The surface our binder covers is the open face of a small β-sheet, together with neighbouring loops and part of a helix. A tryptophan and a tyrosine offer broad rings to lean on, and charged side chains lie around them. The target is a SPOR domain-containing protein, or possibly one domain of it, from an unclassified Thermus, and the binder is a nanobody. Every structure here is a prediction, and every verdict on binding is inferred from those structures, with nothing measured.

Here is the target: MNTVHEMGLRAHQAEAVRKRLKGMGYQVDVAQRRHSVEAWAIYDGRTVGYGSGRDALEALRSLAGDLGVEVQP

And here is the starting nanobody: QVQLVESGGSLVQPGGSLRLSCAASGRTSNLVRIGWFRQAPGKEREFVAAIIFFGRHKNYADSAKGRFTLSRDNTKNTVYLQMNSLKPDDTAVYYCAASVGPYGGDSEDDYDYWGQGTQVTVSS

Predicted starting complex, target first:
């Protein structure tokens, strides 16, 4: 796959993870840091989960793992 | 609006163990993270470990991995740092800190409230 196509697939996969967590009642935030992407989950006004990675997909998969939520590889 | 009190610092021999406590009080519902930092004489304060206050995520400095373990007692709003296989290089004042911001957690600038510190000395 070329780089543009791969980036599109990863963005789609990241949105799928985010939607799955939102469907379970989490508010999910993602932020770009200098050398990483961070994601965290809020439930009932409290931060309950954290994840990080080199891009949004990795950060969201890390967050899902922290919460014990299964997501597509 | 949040108060933190460390306890458990002591003199121990190399190879020994200690458990430090960080008791949080006040408006703790907004807390995101409790972290541990330490400062040895003549050195800058450095990150040791942190835990999401209402979650499971834990982060350890390389010097702590495998030897130190975080835990939490939710009924007491208290975070513990179990320190095993202590070395003279672990000698420091240990501080707990709390943040209301979600970011990072491995820099002292990420923390809003600080305890007074508890002295740990590892010496024969």
């Amino acid at each position: 796959m070329n780089t543009v196509h791969e980036m599109g697939l990863r963005a789609h996969q990241a949105e799928a993870v985010r939607k799955r967590l939102k469907g379970m009642g989490y508010q999910v935030d993602v932020a770009q840091r200098r050398h990483s992407v961070e994601a965290w989950a809020i439930y009932d006004g409290r931060t309950v989960g954290y994840g990080s990675g080199r891009d949004a997909l990795e950060a969201l998969r890390s967050l899902a793992g922290d919460l014990g939520v299964e997501v597509q590889p | 609006q949040v108060q933190l009190v460390e306890s458990g610092g002591s003199l121990v021999q190399p190879g020994g163990s200690l458990r430090l406590s960080c008791a949080a009080s006040g408006r703790t519902s907004n807390l995101v993270r409790i972290g541990w930092f330490r400062q040895a004489p003549g050195k800058e304060r450095e990150f040791v470990a942190a835990i999401i206050f209402f979650g499971r995520h834990k982060n350890y400095a390389d010097s702590a991995k495998g030897r130190f373990t975080l835990s939490r007692d939710n009924t007491k709003n208290t975070v513990y740092l179990q320190m095993n296989s202590l070395k003279p290089d672990d000698t420091a004042v240990y501080y707990c800190a709390a943040s209301v911001g979600p970011y990072g957690g491995d820099s002292e600038d990420d923390y809003d409230y600080w305890g007074q510190g508890t002295q740990v000395t590892v010496s024969s």

We number straight along each chain, without an antibody scheme. At the start, the binder's CDR1 rests V32 on the target's T47. In CDR2, I52 and H57 lie against the target's Y50, F54 lies against R46, and R56 hydrogen-bonds to the backbone of D66. In CDR3, P102 and Y103 lean on the target's W40, Y103 also reaches R33, and the backbone of G104 hydrogen-bonds to E38. Every mutation is in the binder, and each variant is built on the best design so far and compared with it.

We begin with V32A, which gives a better predicted binder. Alanine still touches the target's T47, as valine did, and the binder's I52 and P102 now reach that threonine too. The smaller side chain may let its neighbours settle closer. We carry A32 forward.

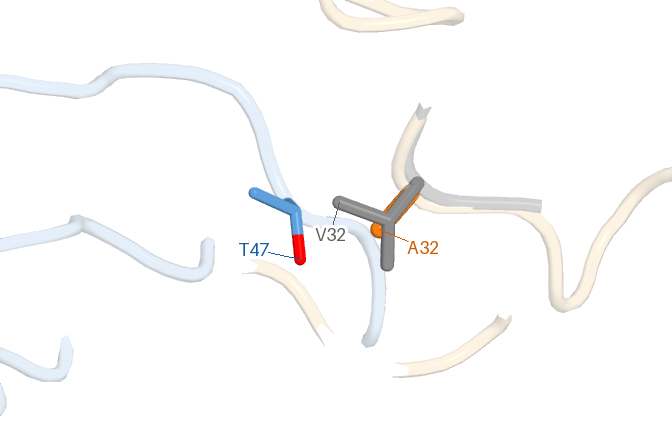
V32A beside the target's T47, with the old side chain gray, the new one orange and target residues blue, as in all the close-ups. Throughout, dashed lines are the polar contacts of just the one model drawn; only those that persist from model to model count as bonds in the text.

With I52M, in CDR2, the design is about as likely to bind as before, by the model. Methionine keeps the target's T47 and V48 but trades Y50 for G49, and the binder's P102 leaves T47. One hydrophobic arrangement seems to replace another at little cost. Isoleucine stays.

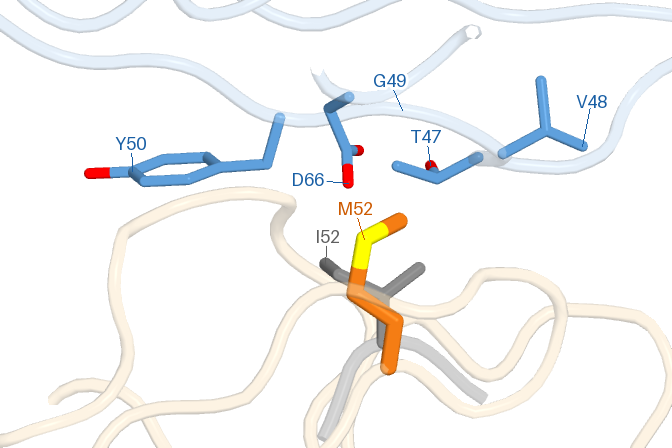
I52M with the target's T47, V48, G49, Y50 and D66.

Now take A32V, P102R and G104M together, and we have a better predicted binder. The restored valine touches the target's W40 as well as T47. Where proline simply rested on those residues, R102 also reaches I42, forms a salt bridge with D29 and hydrogen-bonds through its backbone to the target's R33. Arginine plausibly suits this spot because its long stem can lie over a ring while its charged tip finds an acid.

M104 keeps glycine's backbone bond to E38 and adds a side chain against Y50. Meanwhile the binder's I52 shifts from T47 to W40, and Y103 eases off W40. We cannot credit any single mutation, and all three go forward.

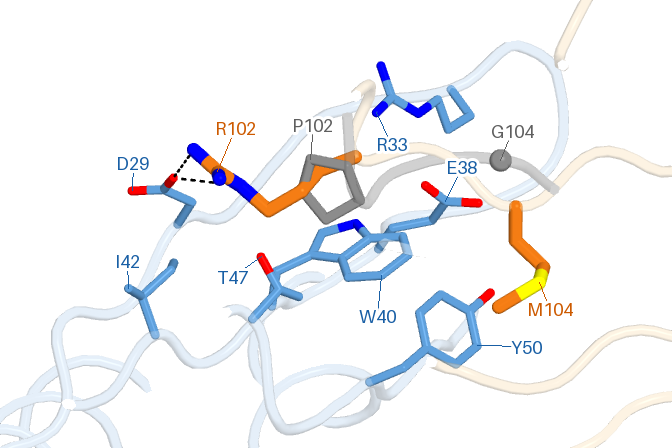
P102R and G104M with the target's D29, R33, E38, W40, I42, T47 and Y50.

R56S, R102F and Y103W make binding far less likely, by the model. No reliable placement on the target emerges, so there are no new contacts to read. Serine shortens the side chain that lay on the target's D66, phenylalanine cannot form the salt bridge with D29, and tryptophan adds bulk where tyrosine only grazed the surface. Any of these could contribute.

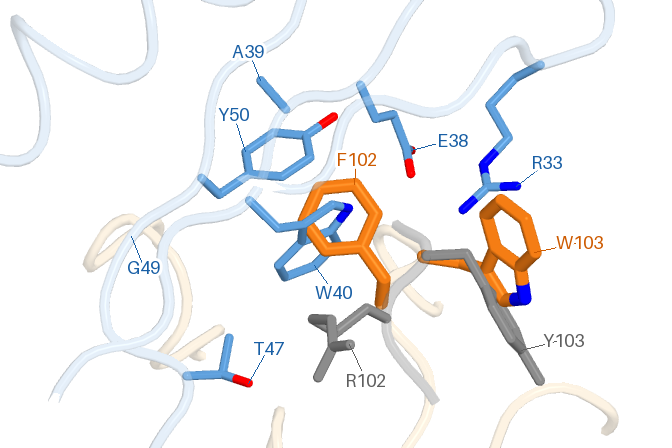
R102F and Y103W, laid onto the earlier design's pose, with the target's R33, E38, A39, W40, T47, G49 and Y50.

We meet I52M again, in its new surroundings, and this time the result is a poorer predicted binder. Methionine keeps the target's W40 and V48, picks up T47 and G49, and again gives up Y50. Now, though, the binder's M104 also loses its backbone bond to E38. The cost of a mutation seems to depend on the loop beside it.

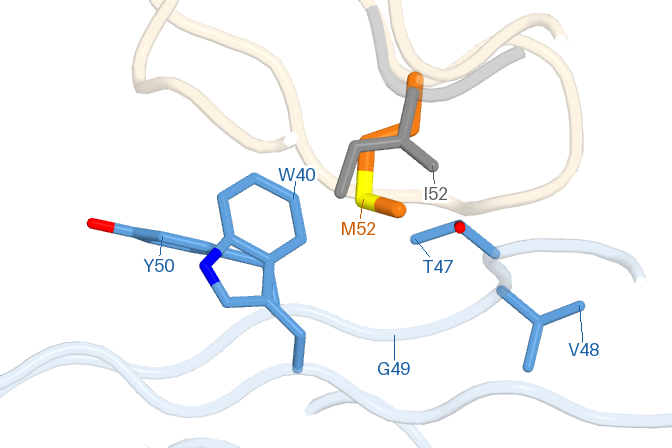
I52M with the target's W40, T47, V48, G49 and Y50.

M104V leaves the design less likely to bind, by the model. Methionine lay on the target's Y50 and bonded to E38 through its backbone, whereas valine merely brushes both. The binder's R102 loses its backbone bond to the target's R33, and I52 moves from W40 to G49. A short, branched side chain may seat CDR3 less well.

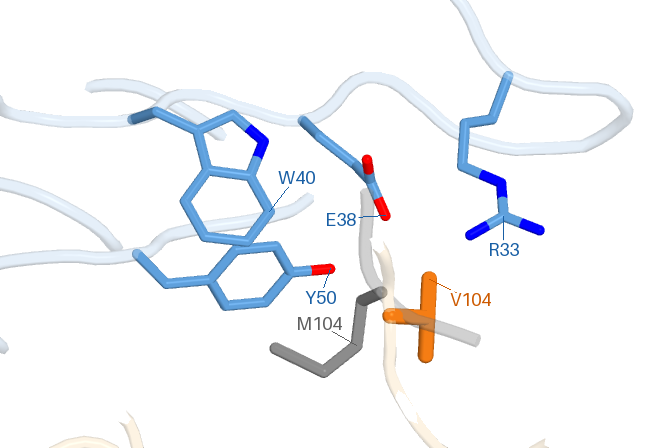
M104V with the target's R33, E38, W40 and Y50.

Back in CDR2, F54H yields a poorer predicted binder. Histidine still lies on the target's R46, but its smaller, more polar ring is probably a weaker partner for arginine than phenylalanine's. Elsewhere, the binder's M104 loses its hold on E38 and Y50, so the disturbance seems to spread between loops.

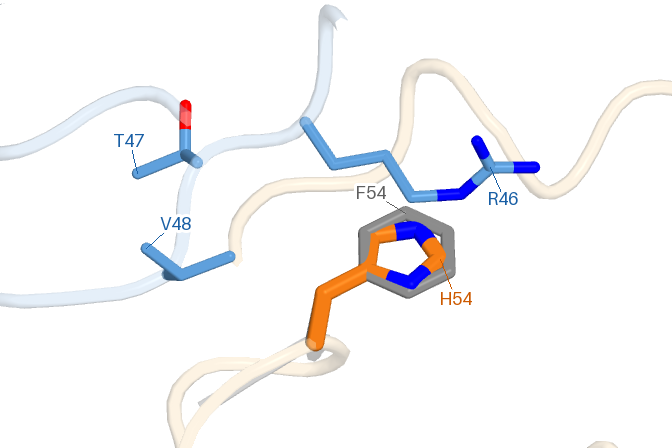
F54H with the target's R46, T47 and V48.

The combination of R33I, V100T and M104P is also a poorer predicted binder. Here R33 is the binder's own, in CDR1, and neither it nor position 100 in CDR3 has a lasting target contact before or after. Proline touches the target's E38 but loses the backbone bond and the Y50 contact. The binder's V32 leaves W40, and R102 loses its bond to the target's R33. Proline's rigid backbone is a natural suspect, though this variant does not isolate it.

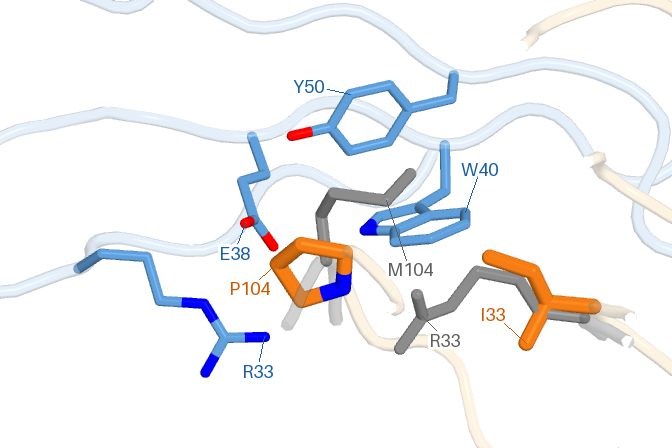
M104P and the binder's R33I with the target's R33, E38, W40 and Y50.

F54N gives us a far poorer predicted binder. Phenylalanine lay against the target's R46, and with asparagine the model cannot settle on a bound arrangement. Alongside the histidine result, this suggests that a large, nonpolar ring matters here, perhaps for the way it stacks against arginine's flat, charged end.

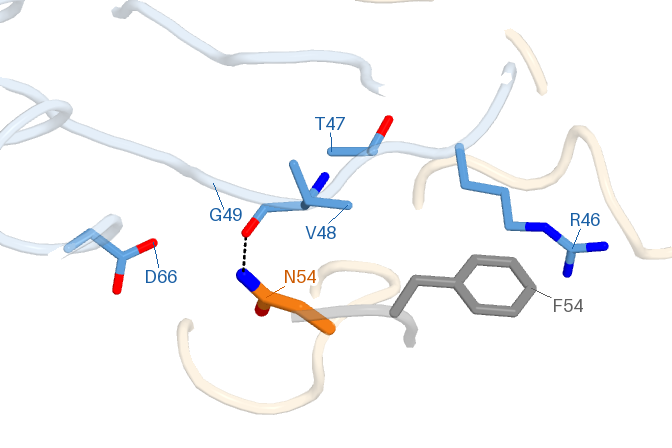
F54N with the target's R46, T47, V48, G49 and D66.

Put in V32F, H57N and Y103M, and the model finds binding much less likely. F32 keeps the target's T47 but loses W40. N57 leaves Y50 to hydrogen-bond with D66, and M103 makes no lasting contact where tyrosine brushed the surface. The binder's I52 slips off W40 and Y50 toward G49, while R102 moves its backbone bond from the target's R33 to W40. The new bonds apparently fail to repay the lost packing on the aromatic rings.

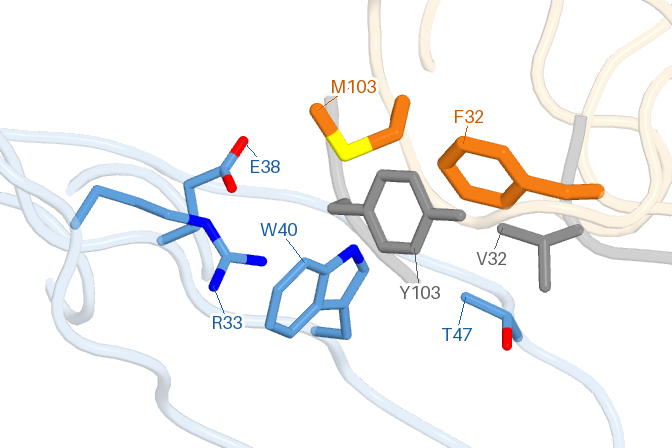
V32F and Y103M with the target's R33, E38, W40 and T47.

G101R, in CDR3, produces a better predicted binder. Neither glycine nor arginine makes a steady contact with the target. The binder's Y103 now settles on the target's R33, and I52 lets go of V48, but these shifts do not clearly explain the gain. Replacing a flexible glycine may help shape the loop. We keep R101, and in this design R102 also hydrogen-bonds to the target's T47, while M104 touches W40.

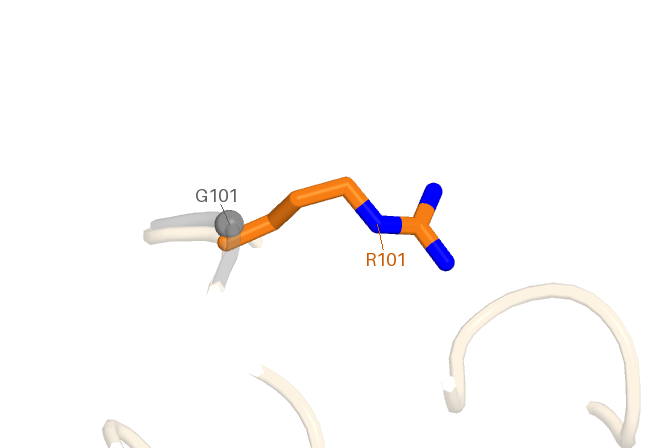
G101R, with no target residue close enough to be drawn.

Next door, R102V makes the design less likely to bind, by the model. Valine retains the backbone bond to the target's R33 and the packing on W40. It gives up the D29 salt bridge, the I42 contact and all contact with T47. Since this mutation comes alone, it is good evidence that arginine's reach and polar tip contribute.

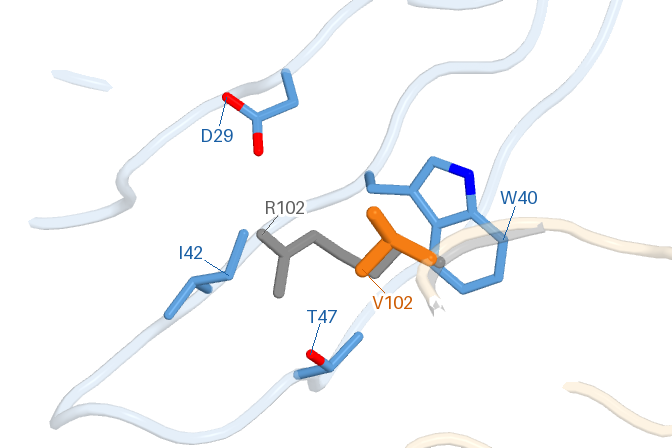
R102V with the target's D29, W40, I42 and T47.

M104R turns out to be a poorer predicted binder. You might expect arginine to pair with the target's E38, but it only grazes that acid, losing methionine's backbone bond and its packing on W40 and Y50. The binder's I52 regains V48, but R102 loses its bond to T47 and Y103 leaves the target's R33. Length alone seems insufficient, and a nonpolar tip may suit these rings better.

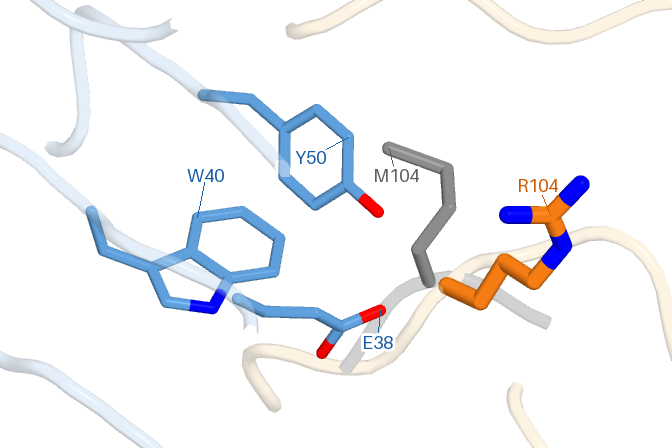
M104R with the target's E38, W40 and Y50.

With S29R, I52Y and G55L, the chance of binding falls sharply, by the model, and no dependable complex is predicted. The binder's S29, in CDR1, had skimmed the target's G45 and R46, I52 had rested on W40 and Y50, and G55 had skimmed T47 and V48. All three side chains grow, so crowding is plausible, but we cannot say where.

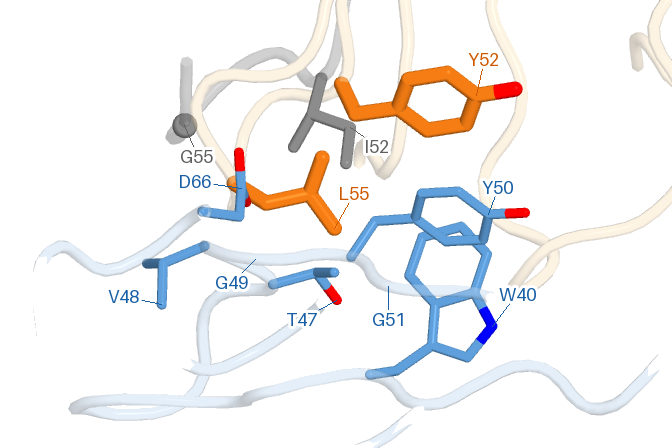
G55L and I52Y, laid onto the earlier design's pose, with the target's W40, T47, V48, G49, Y50, G51 and D66.

R56Y, H57K and R102I add up to a much poorer predicted binder, whose position on the target is uncertain. They replace the arginine bonded to the backbone of the target's D66, the ring lying on Y50, and the arginine paired with D29. The R102V result makes position 102 a suspect, without clearing the others.

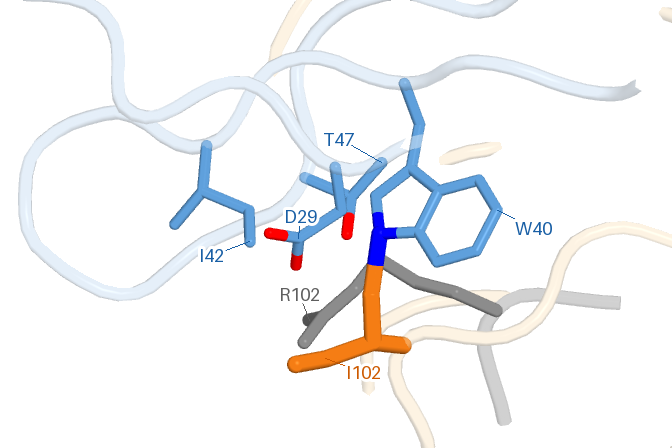
R102I with the target's D29, W40, I42 and T47.

S29Y on its own is neither a better nor a poorer predicted binder. Tyrosine, like serine, only skims the target's G45 and R46. This edge of the interface apparently has room for a ring but offers little in return. We stay with serine.

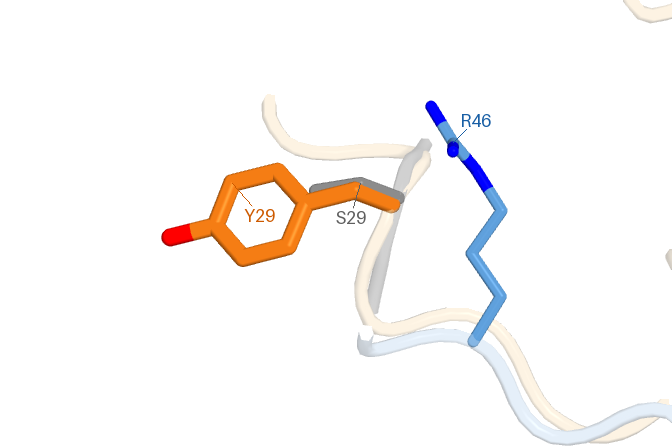
S29Y beside the target's R46.

A variant carrying R102K, Y103D and M104Y is far less likely to bind, by the model. Lysine keeps the salt bridge with the target's D29 and the packing on W40 and I42, but loses T47 and the backbone bond to R33. D103 only brushes R33, where tyrosine had rested, and brings a negative charge near E38. Y104 makes glancing contacts in place of methionine's packing and backbone bond, while the binder's I52 regains V48. Keeping the salt bridge is evidently not enough amid these losses.

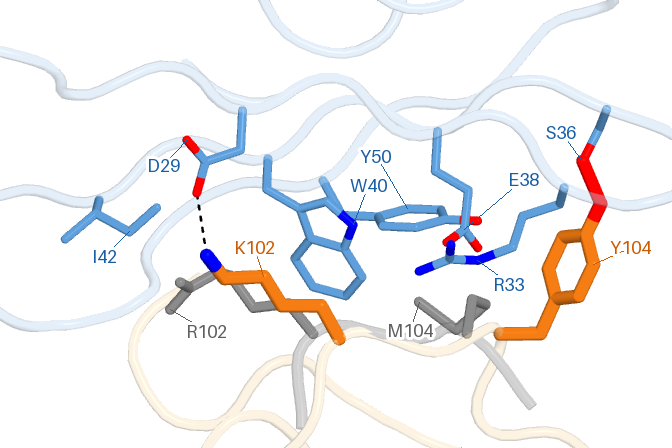
R102K and M104Y with the target's D29, R33, S36, E38, W40, I42 and Y50.

I52F, G55A and R56G, all in CDR2, leave a far poorer predicted binder that the model cannot place with confidence. Phenylalanine enlarges the residue on the target's W40 and Y50, alanine adds a methyl near T47 and V48, and glycine removes the side chain bonded to D66. Crowding or the lost bond could be responsible.

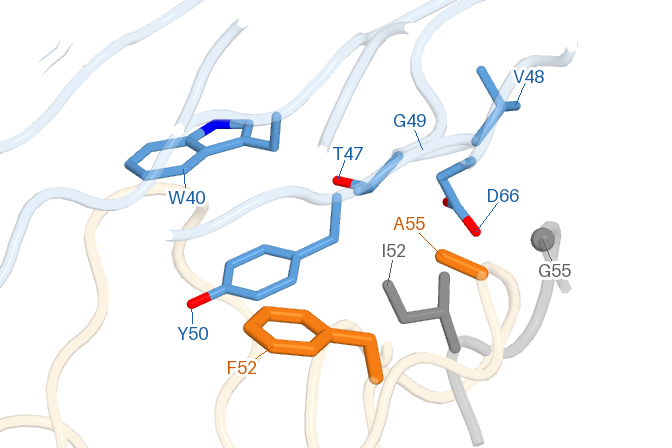
I52F and G55A with the target's W40, T47, V48, G49, Y50 and D66.

The best design overall is therefore the one we reached with G101R. It differs from the start by G101R, P102R and G104M, with position 32 back at valine. It is a far better predicted binder than the starting nanobody, and its interface is modelled with confidence.

Here is its sequence: QVQLVESGGSLVQPGGSLRLSCAASGRTSNLVRIGWFRQAPGKEREFVAAIIFFGRHKNYADSAKGRFTLSRDNTKNTVYLQMNSLKPDDTAVYYCAASVRRYMGDSEDDYDYWGQGTQVTVSS

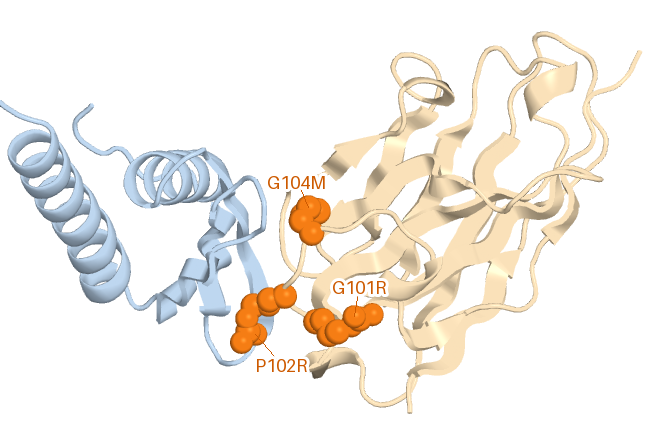
The whole final complex, with the target pale blue, the binder pale orange and the side chains that differ from the start as orange spheres.

So what does this target want? The predictions favor nonpolar packing on its W40 and Y50, surrounded by well-placed polar bonds. On the binder, that means arginine at 102, lying across W40 and I42 and bonding to D29 and T47, and methionine at 104, covering the rings while its backbone holds E38. It means isoleucine at 52 against those same rings, phenylalanine at 54 against R46, and a small nonpolar residue at 32 beside T47. Arginine is also preferred to glycine at 101, although it makes no steady contact. The binder's R56, H57 and Y103 meet the target's D66, Y50 and R33 respectively, but they were changed only in combinations, so the case for each is weaker.

The predictions argue against smaller, polar residues at 54, valine at 102, and valine or arginine at 104. More tentatively, they discourage added bulk at 52 and 55. Above all, they favor keeping CDR3 seated on the sheet, with its backbone bonds to the target's R33 and E38 intact.